Minibinder design against a Streptomyces DUF5133 domain-containing protein

Target sequence: MLMAHPAVLTKLIEEYDALSKLDAHNGTPAVRQRLADVAYTLCVSTGTKDVDAALVAARHQLPGARPEDDSLLTA

Starting binder: SKEKKKELEKVREILEEFYKIADRFDKFSSKEKEEIVKDLFKIFKILEKKIKPSHAEKLKEFLEIFAKNPSSSKLTAFLNKLLSIVEYLLD

Computed backbone of the complex, before any changes:
Amino acid sequence: MLMAHPAVLTKLIEEYDALSKLDAHNGTPAVRQRLADVAYTLCVSTGTKDVDAALVAARHQLPGARPEDDSLLTA
Amino acid sequence: SKEKKKELEKVREILEEFYKIADRFDKFSSKEKEEIVKDLFKIFKILEKKIKPSHAEKLKEFLEIFAKNPSSSKLTAFLNKLLSIVEYLLD
């Protein structure tokens, strides 16, 4: 049972939003690396290829989004 | 089959070992990191045969992104996905 839980997705979305604001004001290599890592986690967790699609998909998975989605890589 | 289940159980064991050490991955030598990447590609080749082609393509892309700029955080996320797939296949 390694599907993304709503609490995990909520935390990832909040973290991505905070890092995006930090990067816009004070972008450093460390901030950009953290942003890339969080974006990757969102994409992998939602089965999407870019972070904008991941954010849409994550918000639809909250609360009780599409249970047959690609998060398990099955039909 | 009994052989396919044994192969997947071995894959699960390897992935669980990687998961236990994933938070320390950033501290590994380049050689050690490269060995883990190699092992993940071998595991992908095993799983590729057992999942839908469109899902295998996505999984390969996630693996390639990890391999290009590896980090402990990405490894943890990717291992969680792989373990979910293996548990599904064993179920």

All structures and binding effects were computed, and none was tested experimentally.

Step 1. Against the target, Phe62→Arg was predicted to perform far worse than the baseline, the starting binder. In helix 3, Phe62 had rested against the target's Tyr40, Cys43, Val44, Gly47 and Thr48, with a backbone hydrogen bond to Tyr40. The variant could not be placed reliably, suggesting that this design depended on the ring's broad contact.

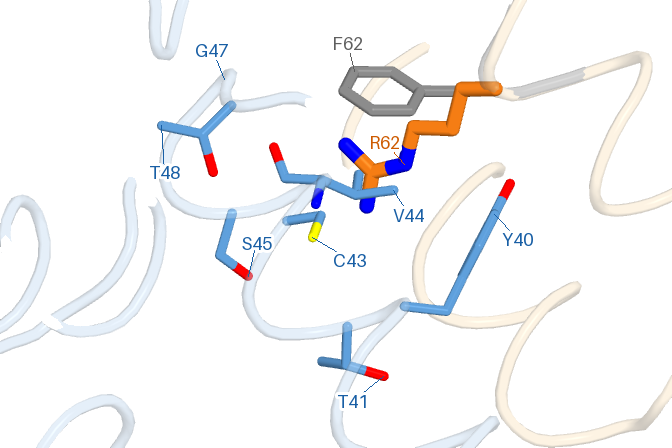
Phe62→Arg overlaid on the earlier pose near target Tyr40 and Val44, with the old side chain gray, the new one orange and target residues blue. Dashes in these pictures mark polar contacts in a single prediction; the description keeps to bonds found in a majority of the models.

Step 2. The Leu59→Tyr/Lys74→Ile variant was expected to bind much less tightly than the baseline. Leu59 had no consistent target contact, but Lys74, in helix 4, had lain against the target's Asp37 and Tyr40 and formed a salt bridge with Asp37. Isoleucine cannot supply that charge, although either replacement could have left the pose uncertain.

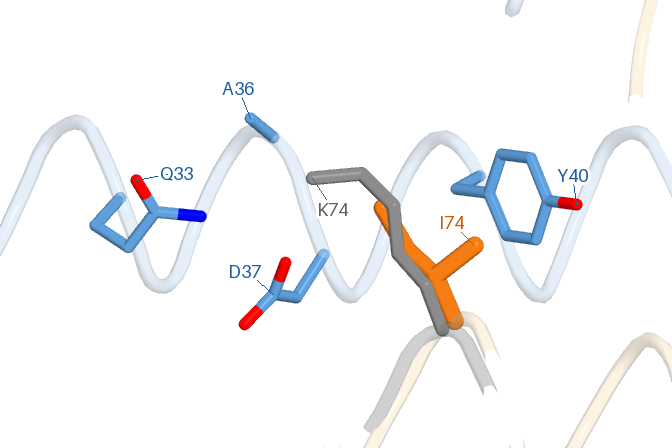
Lys74→Ile overlaid on the earlier pose, beside target Asp37 and Tyr40.

Step 3. With Leu63→Gln/Leu83→Val, the binder was predicted to hold the target far more loosely. Leu63 had only grazed the target's Tyr40, and Leu83 made no steady contact. The interface contacts did not explain why no dependable pose emerged; the binder's own packing may have suffered.

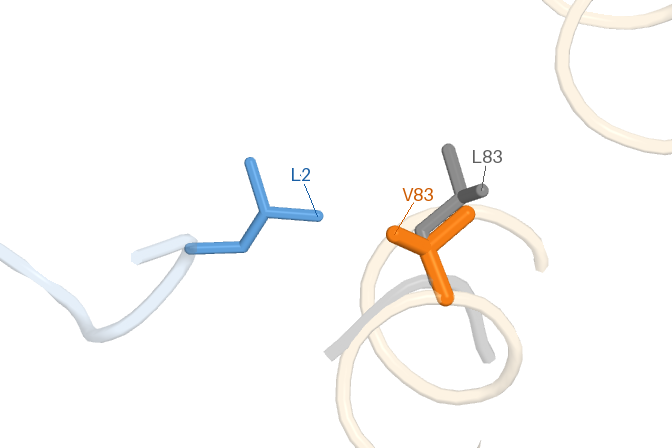
Leu83→Val overlaid on the earlier pose, near target Leu2.

Step 4. Relative to the baseline, Glu61→Phe/Ala77→Phe was predicted to bind far worse. Glu61 had formed a salt bridge with the target's Lys49, while Ala77 sat against its Tyr40 and Thr41. Lost charge pairing, crowding at the alanine's position, or both could account for the unresolved pose.

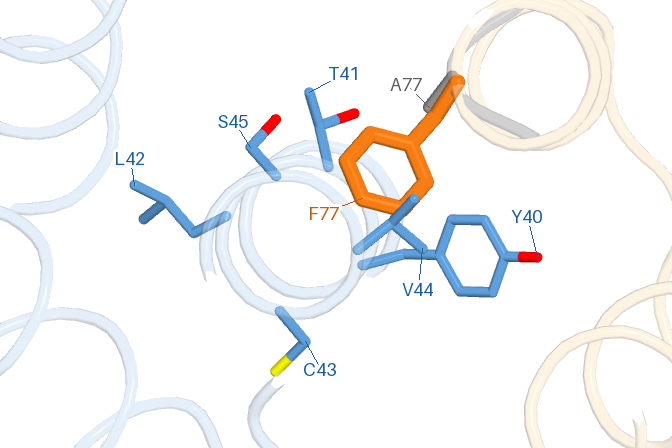
Ala77→Phe overlaid on the earlier pose, beside target Tyr40, Thr41 and Val44.

Step 5. In the models, Phe62→Asp looked like a much worse binder than the baseline, with no convincing placement. Short, charged aspartate was probably a poor substitute for the ring on the largely nonpolar patch around the target's Tyr40 and Val44.

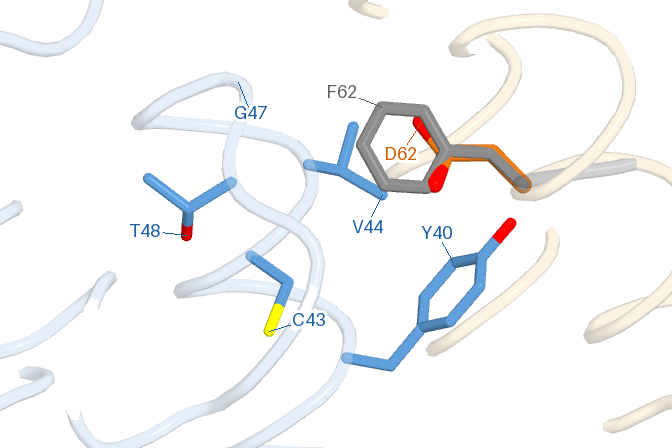
Phe62→Asp overlaid on the earlier pose, near target Tyr40, Cys43 and Val44.

Step 6. For Lys58→Trp/Ser71→Thr, predicted binding went up, and this variant became the baseline. Lys58 had hydrogen-bonded to the backbone of the target's Gly47. Trp58 lay against Val44, Gly47 and Lys49 and bonded to the Thr48 backbone, as suits a broad ring carrying a hydrogen-bond donor. In the binder's loop, Thr71 kept serine's hydrogen bond to the target's Asp37 and added packing there. The pose also shifted, and neither replacement could be credited alone.

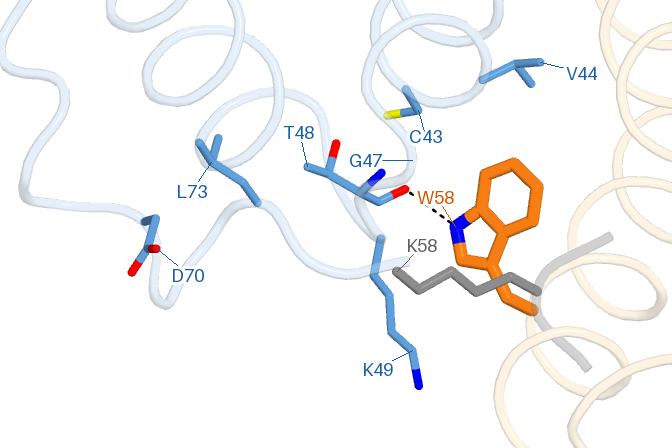
Lys58→Trp beside target Val44, Gly47, Thr48 and Lys49.

Step 7. Lys74→Val/Phe78→Trp was predicted to perform far below the new baseline, and its position on the target was uncertain. Valine removed Lys74's salt bridge to the target's Asp37, while tryptophan enlarged a residue that had only brushed the target's Tyr40. Either could have been responsible.

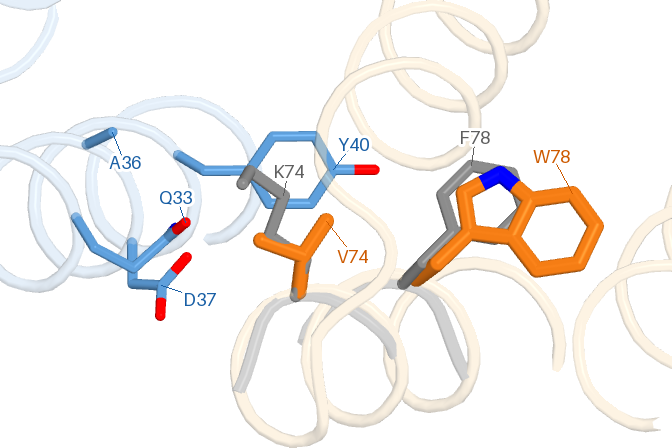
Lys74→Val/Phe78→Trp overlaid on the earlier pose, near target Asp37 and Tyr40.

Step 8. The Phe66→Lys/Ala77→Leu variant was expected to bind much less tightly, and it lacked a reliable pose. Phe66 had made only marginal contact with the target's Tyr40. Leucine may have been too large for Ala77's place against the target's Tyr40 and Thr41, but the new charge at 66 was equally suspect.

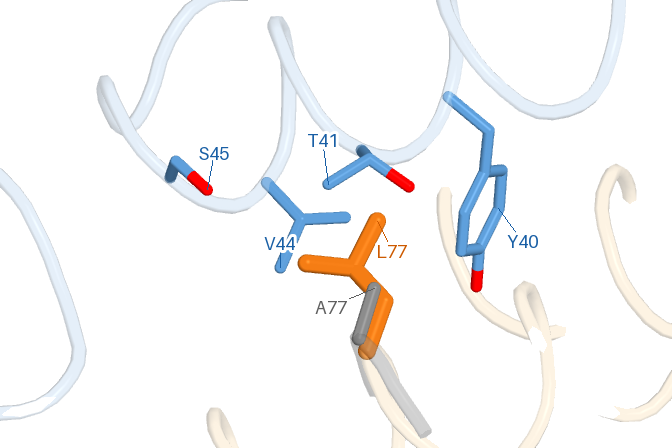
Ala77→Leu overlaid on the earlier pose, beside target Tyr40, Thr41 and Val44.

Step 9. With Lys74→Asn, modeled binding became far looser. Asn74 still touched the target's Asp37 and Tyr40, but a hydrogen bond to Asp37 took the place of the salt bridge. The binder's Thr71 also lost its hold on Asp37, and Ser73 its hydrogen bond to the target's Arg34. This single replacement suggested that position 74 needed length and positive charge.

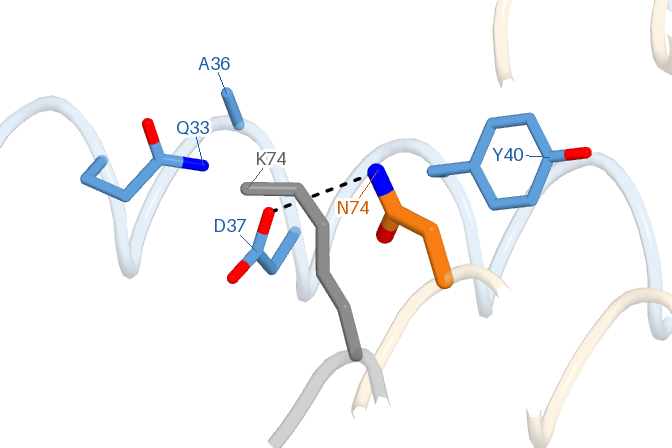
Lys74→Asn beside target Asp37 and Tyr40.

Step 10. Relative to the baseline, Phe66→Ile was predicted to bind far worse, with no trustworthy pose. Phe66's slight contact with the target's Tyr40 did not explain so large an effect. Since isoleucine is also hydrophobic, the ring's shape may have mattered within the binder.

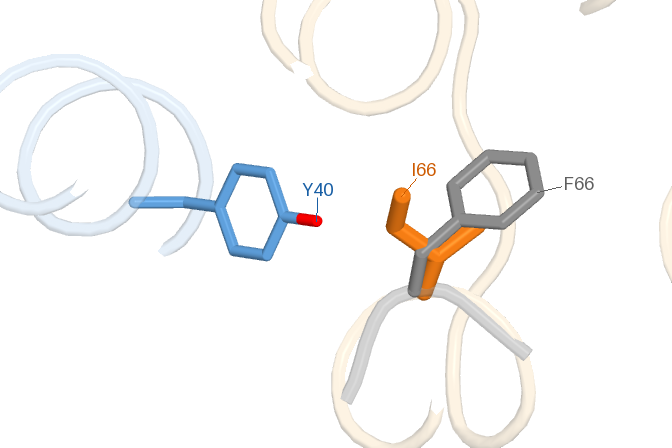
Phe66→Ile overlaid on the earlier pose, near target Tyr40.

Step 11. Phe62→Trp looked like a much poorer binder than the baseline in the models. Phe62 had been nestled against the target's Tyr40, Cys43, Val44 and Lys49, whereas the variant could not be positioned with confidence. Aromatic character alone was insufficient, perhaps because the wider ring did not fit.

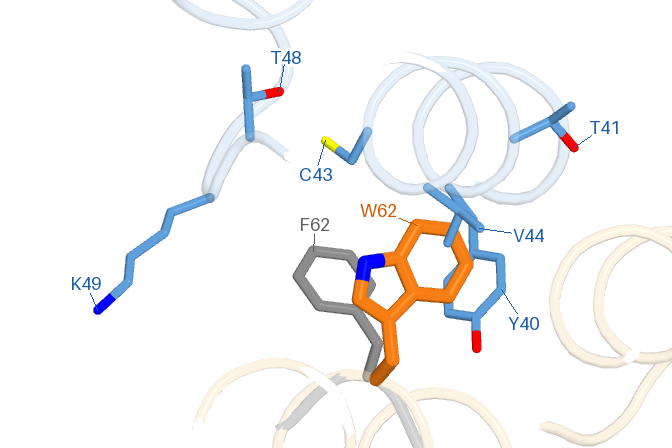
Phe62→Trp overlaid on the earlier pose, near target Tyr40, Val44 and Lys49.

Step 12. For Leu63→Glu, predicted binding fell sharply and the pose was unresolved. Leu63's glancing contact with the target's Tyr40 offered little explanation. Together with step 3, the result suggested that a polar residue here disturbed the binder's hydrophobic packing.

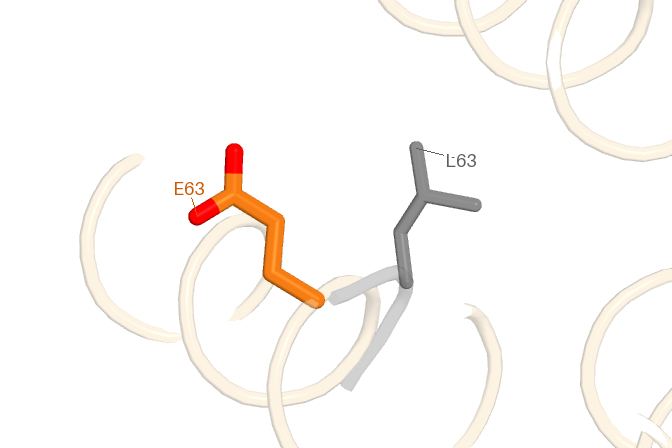
Leu63→Glu overlaid on the earlier pose, with no target residue close enough to draw.

Step 13. Against the target, Ser73→Met was predicted to perform far better than the baseline, and it was carried forward. In helix 4, Ser73 had hydrogen-bonded to the target's Arg34 and touched Asp37. Met73 gave up that bond and packed along Arg34, Asp37 and Val38. The pose shifted, bringing the binder's Thr71 against the target's Gln33 and Lys74 against Asp37. A long, flexible, nonpolar side chain apparently suited Val38 and the carbon portions of its charged neighbors.

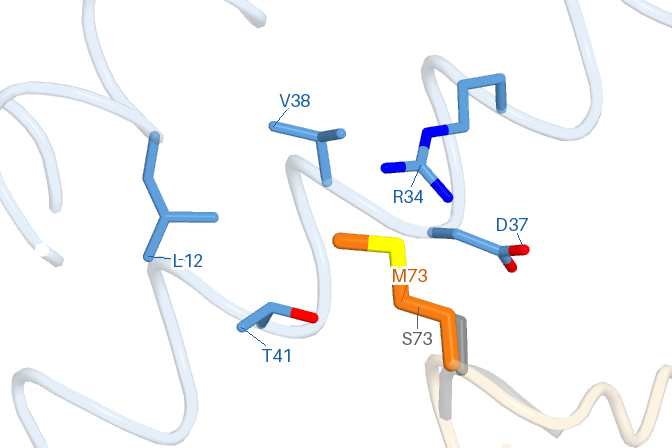
Ser73→Met beside target Arg34, Asp37 and Val38.

Step 14. The Trp58→Tyr/Ala77→Phe variant was expected to bind much less tightly than the baseline, and no reliable pose was found. Trp58 had covered the target's Val44 and Gly47 and bonded to the Thr48 backbone; Ala77 had fitted against Tyr40, Thr41 and Val44. Crowding at 77 was again plausible, but could not be separated from the loss of tryptophan.

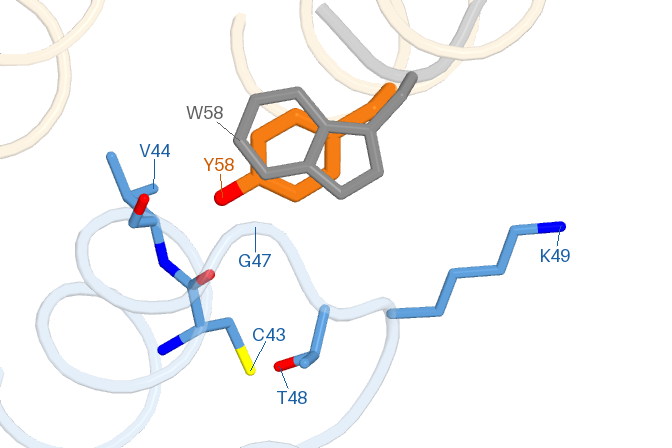
Trp58→Tyr overlaid on the earlier pose, near target Val44, Gly47 and Thr48.

Step 15. With Phe62→Arg/Lys74→Arg, the binder was predicted to bind more tightly, and the pair entered the baseline. Arg62 kept the backbone hydrogen bond to the target's Tyr40 but packed only against Val44. Arg74 preserved the Asp37 salt bridge and extended its packing from Asp37 and Tyr40 to Ala36. Elsewhere, the binder's His55 met the target's Leu73 and Glu61 paired with Lys49, while Thr71 left Gln33. Arg62 had fared badly in step 1, so Arg74 or the intervening replacements may have made the ring dispensable. Neither arginine's contribution was isolated.

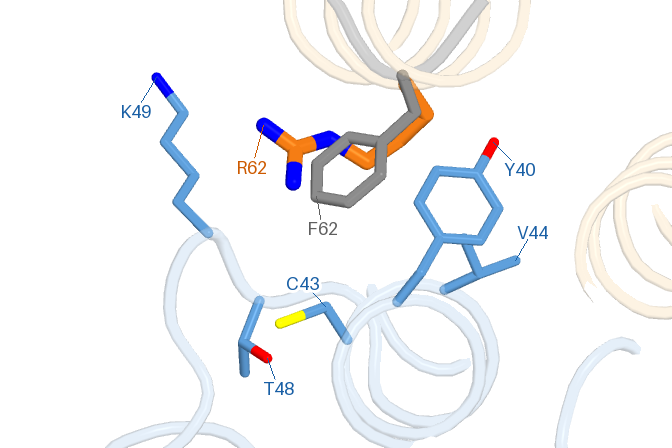
Phe62→Arg near target Tyr40, Val44 and Lys49.

Step 16. Relative to that baseline, Trp58→Phe/Lys81→Gln was predicted to bind worse. Phe58 still packed around the target's Val44 and Gly47, but lost the Lys49 contact and lacked a ring donor for the Thr48 backbone. Gln81 touched Val44 without lysine's hydrogen bonds to the target's Val44 and Ala75 backbones, and the binder's His55 left the target's Leu73. The lost bonds probably mattered, though their shares were unknown.

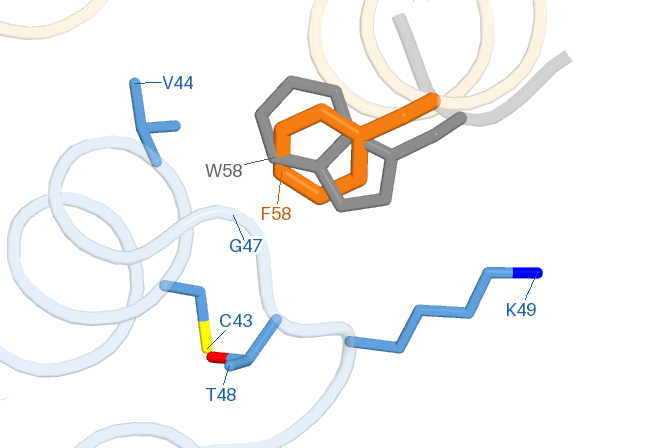
Trp58→Phe beside target Val44, Gly47, Thr48 and Lys49.

The best design was that of step 15, carrying Lys58→Trp/Phe62→Arg/Ser71→Thr/Ser73→Met/Lys74→Arg. It had a confidently modeled interface and was predicted to bind far better than the starting binder.

Final binder: SKEKKKELEKVREILEEFYKIADRFDKFSSKEKEEIVKDLFKIFKILEKKIKPSHAEWLKERLEIFAKNPTSMRLTAFLNKLLSIVEYLLD

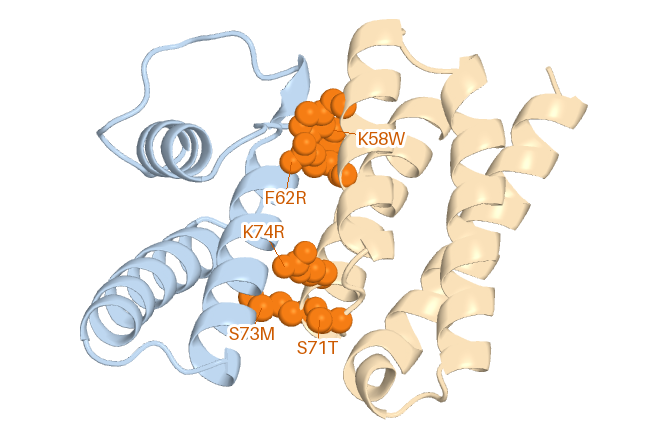
The final complex, with the target pale blue, the binder pale orange and side chains that differ from the start as orange spheres.

The predictions favored a binder gripping the target's helix from Gln33 to Val44 and the loop beyond it. Around the target's Asp37, they favored a long, positive side chain at binder position 74, methionine at 73 reaching Val38, and a hydrogen-bonding residue at 71. Toward the loop, the favored design used Trp58 and Lys81 for packing and hydrogen bonds to the target's backbone, and Glu61 to pair with its Lys49.

Binder position 62 depended on context: phenylalanine served the earlier designs, arginine worked only in the later combination, and aspartate and tryptophan fared poorly. The predictions argued against neutral residues at 74 and against replacing Leu63 or Phe66, despite their minimal target contact. They also favored keeping Ala77 small, although bulkier residues there were tried only alongside other replacements.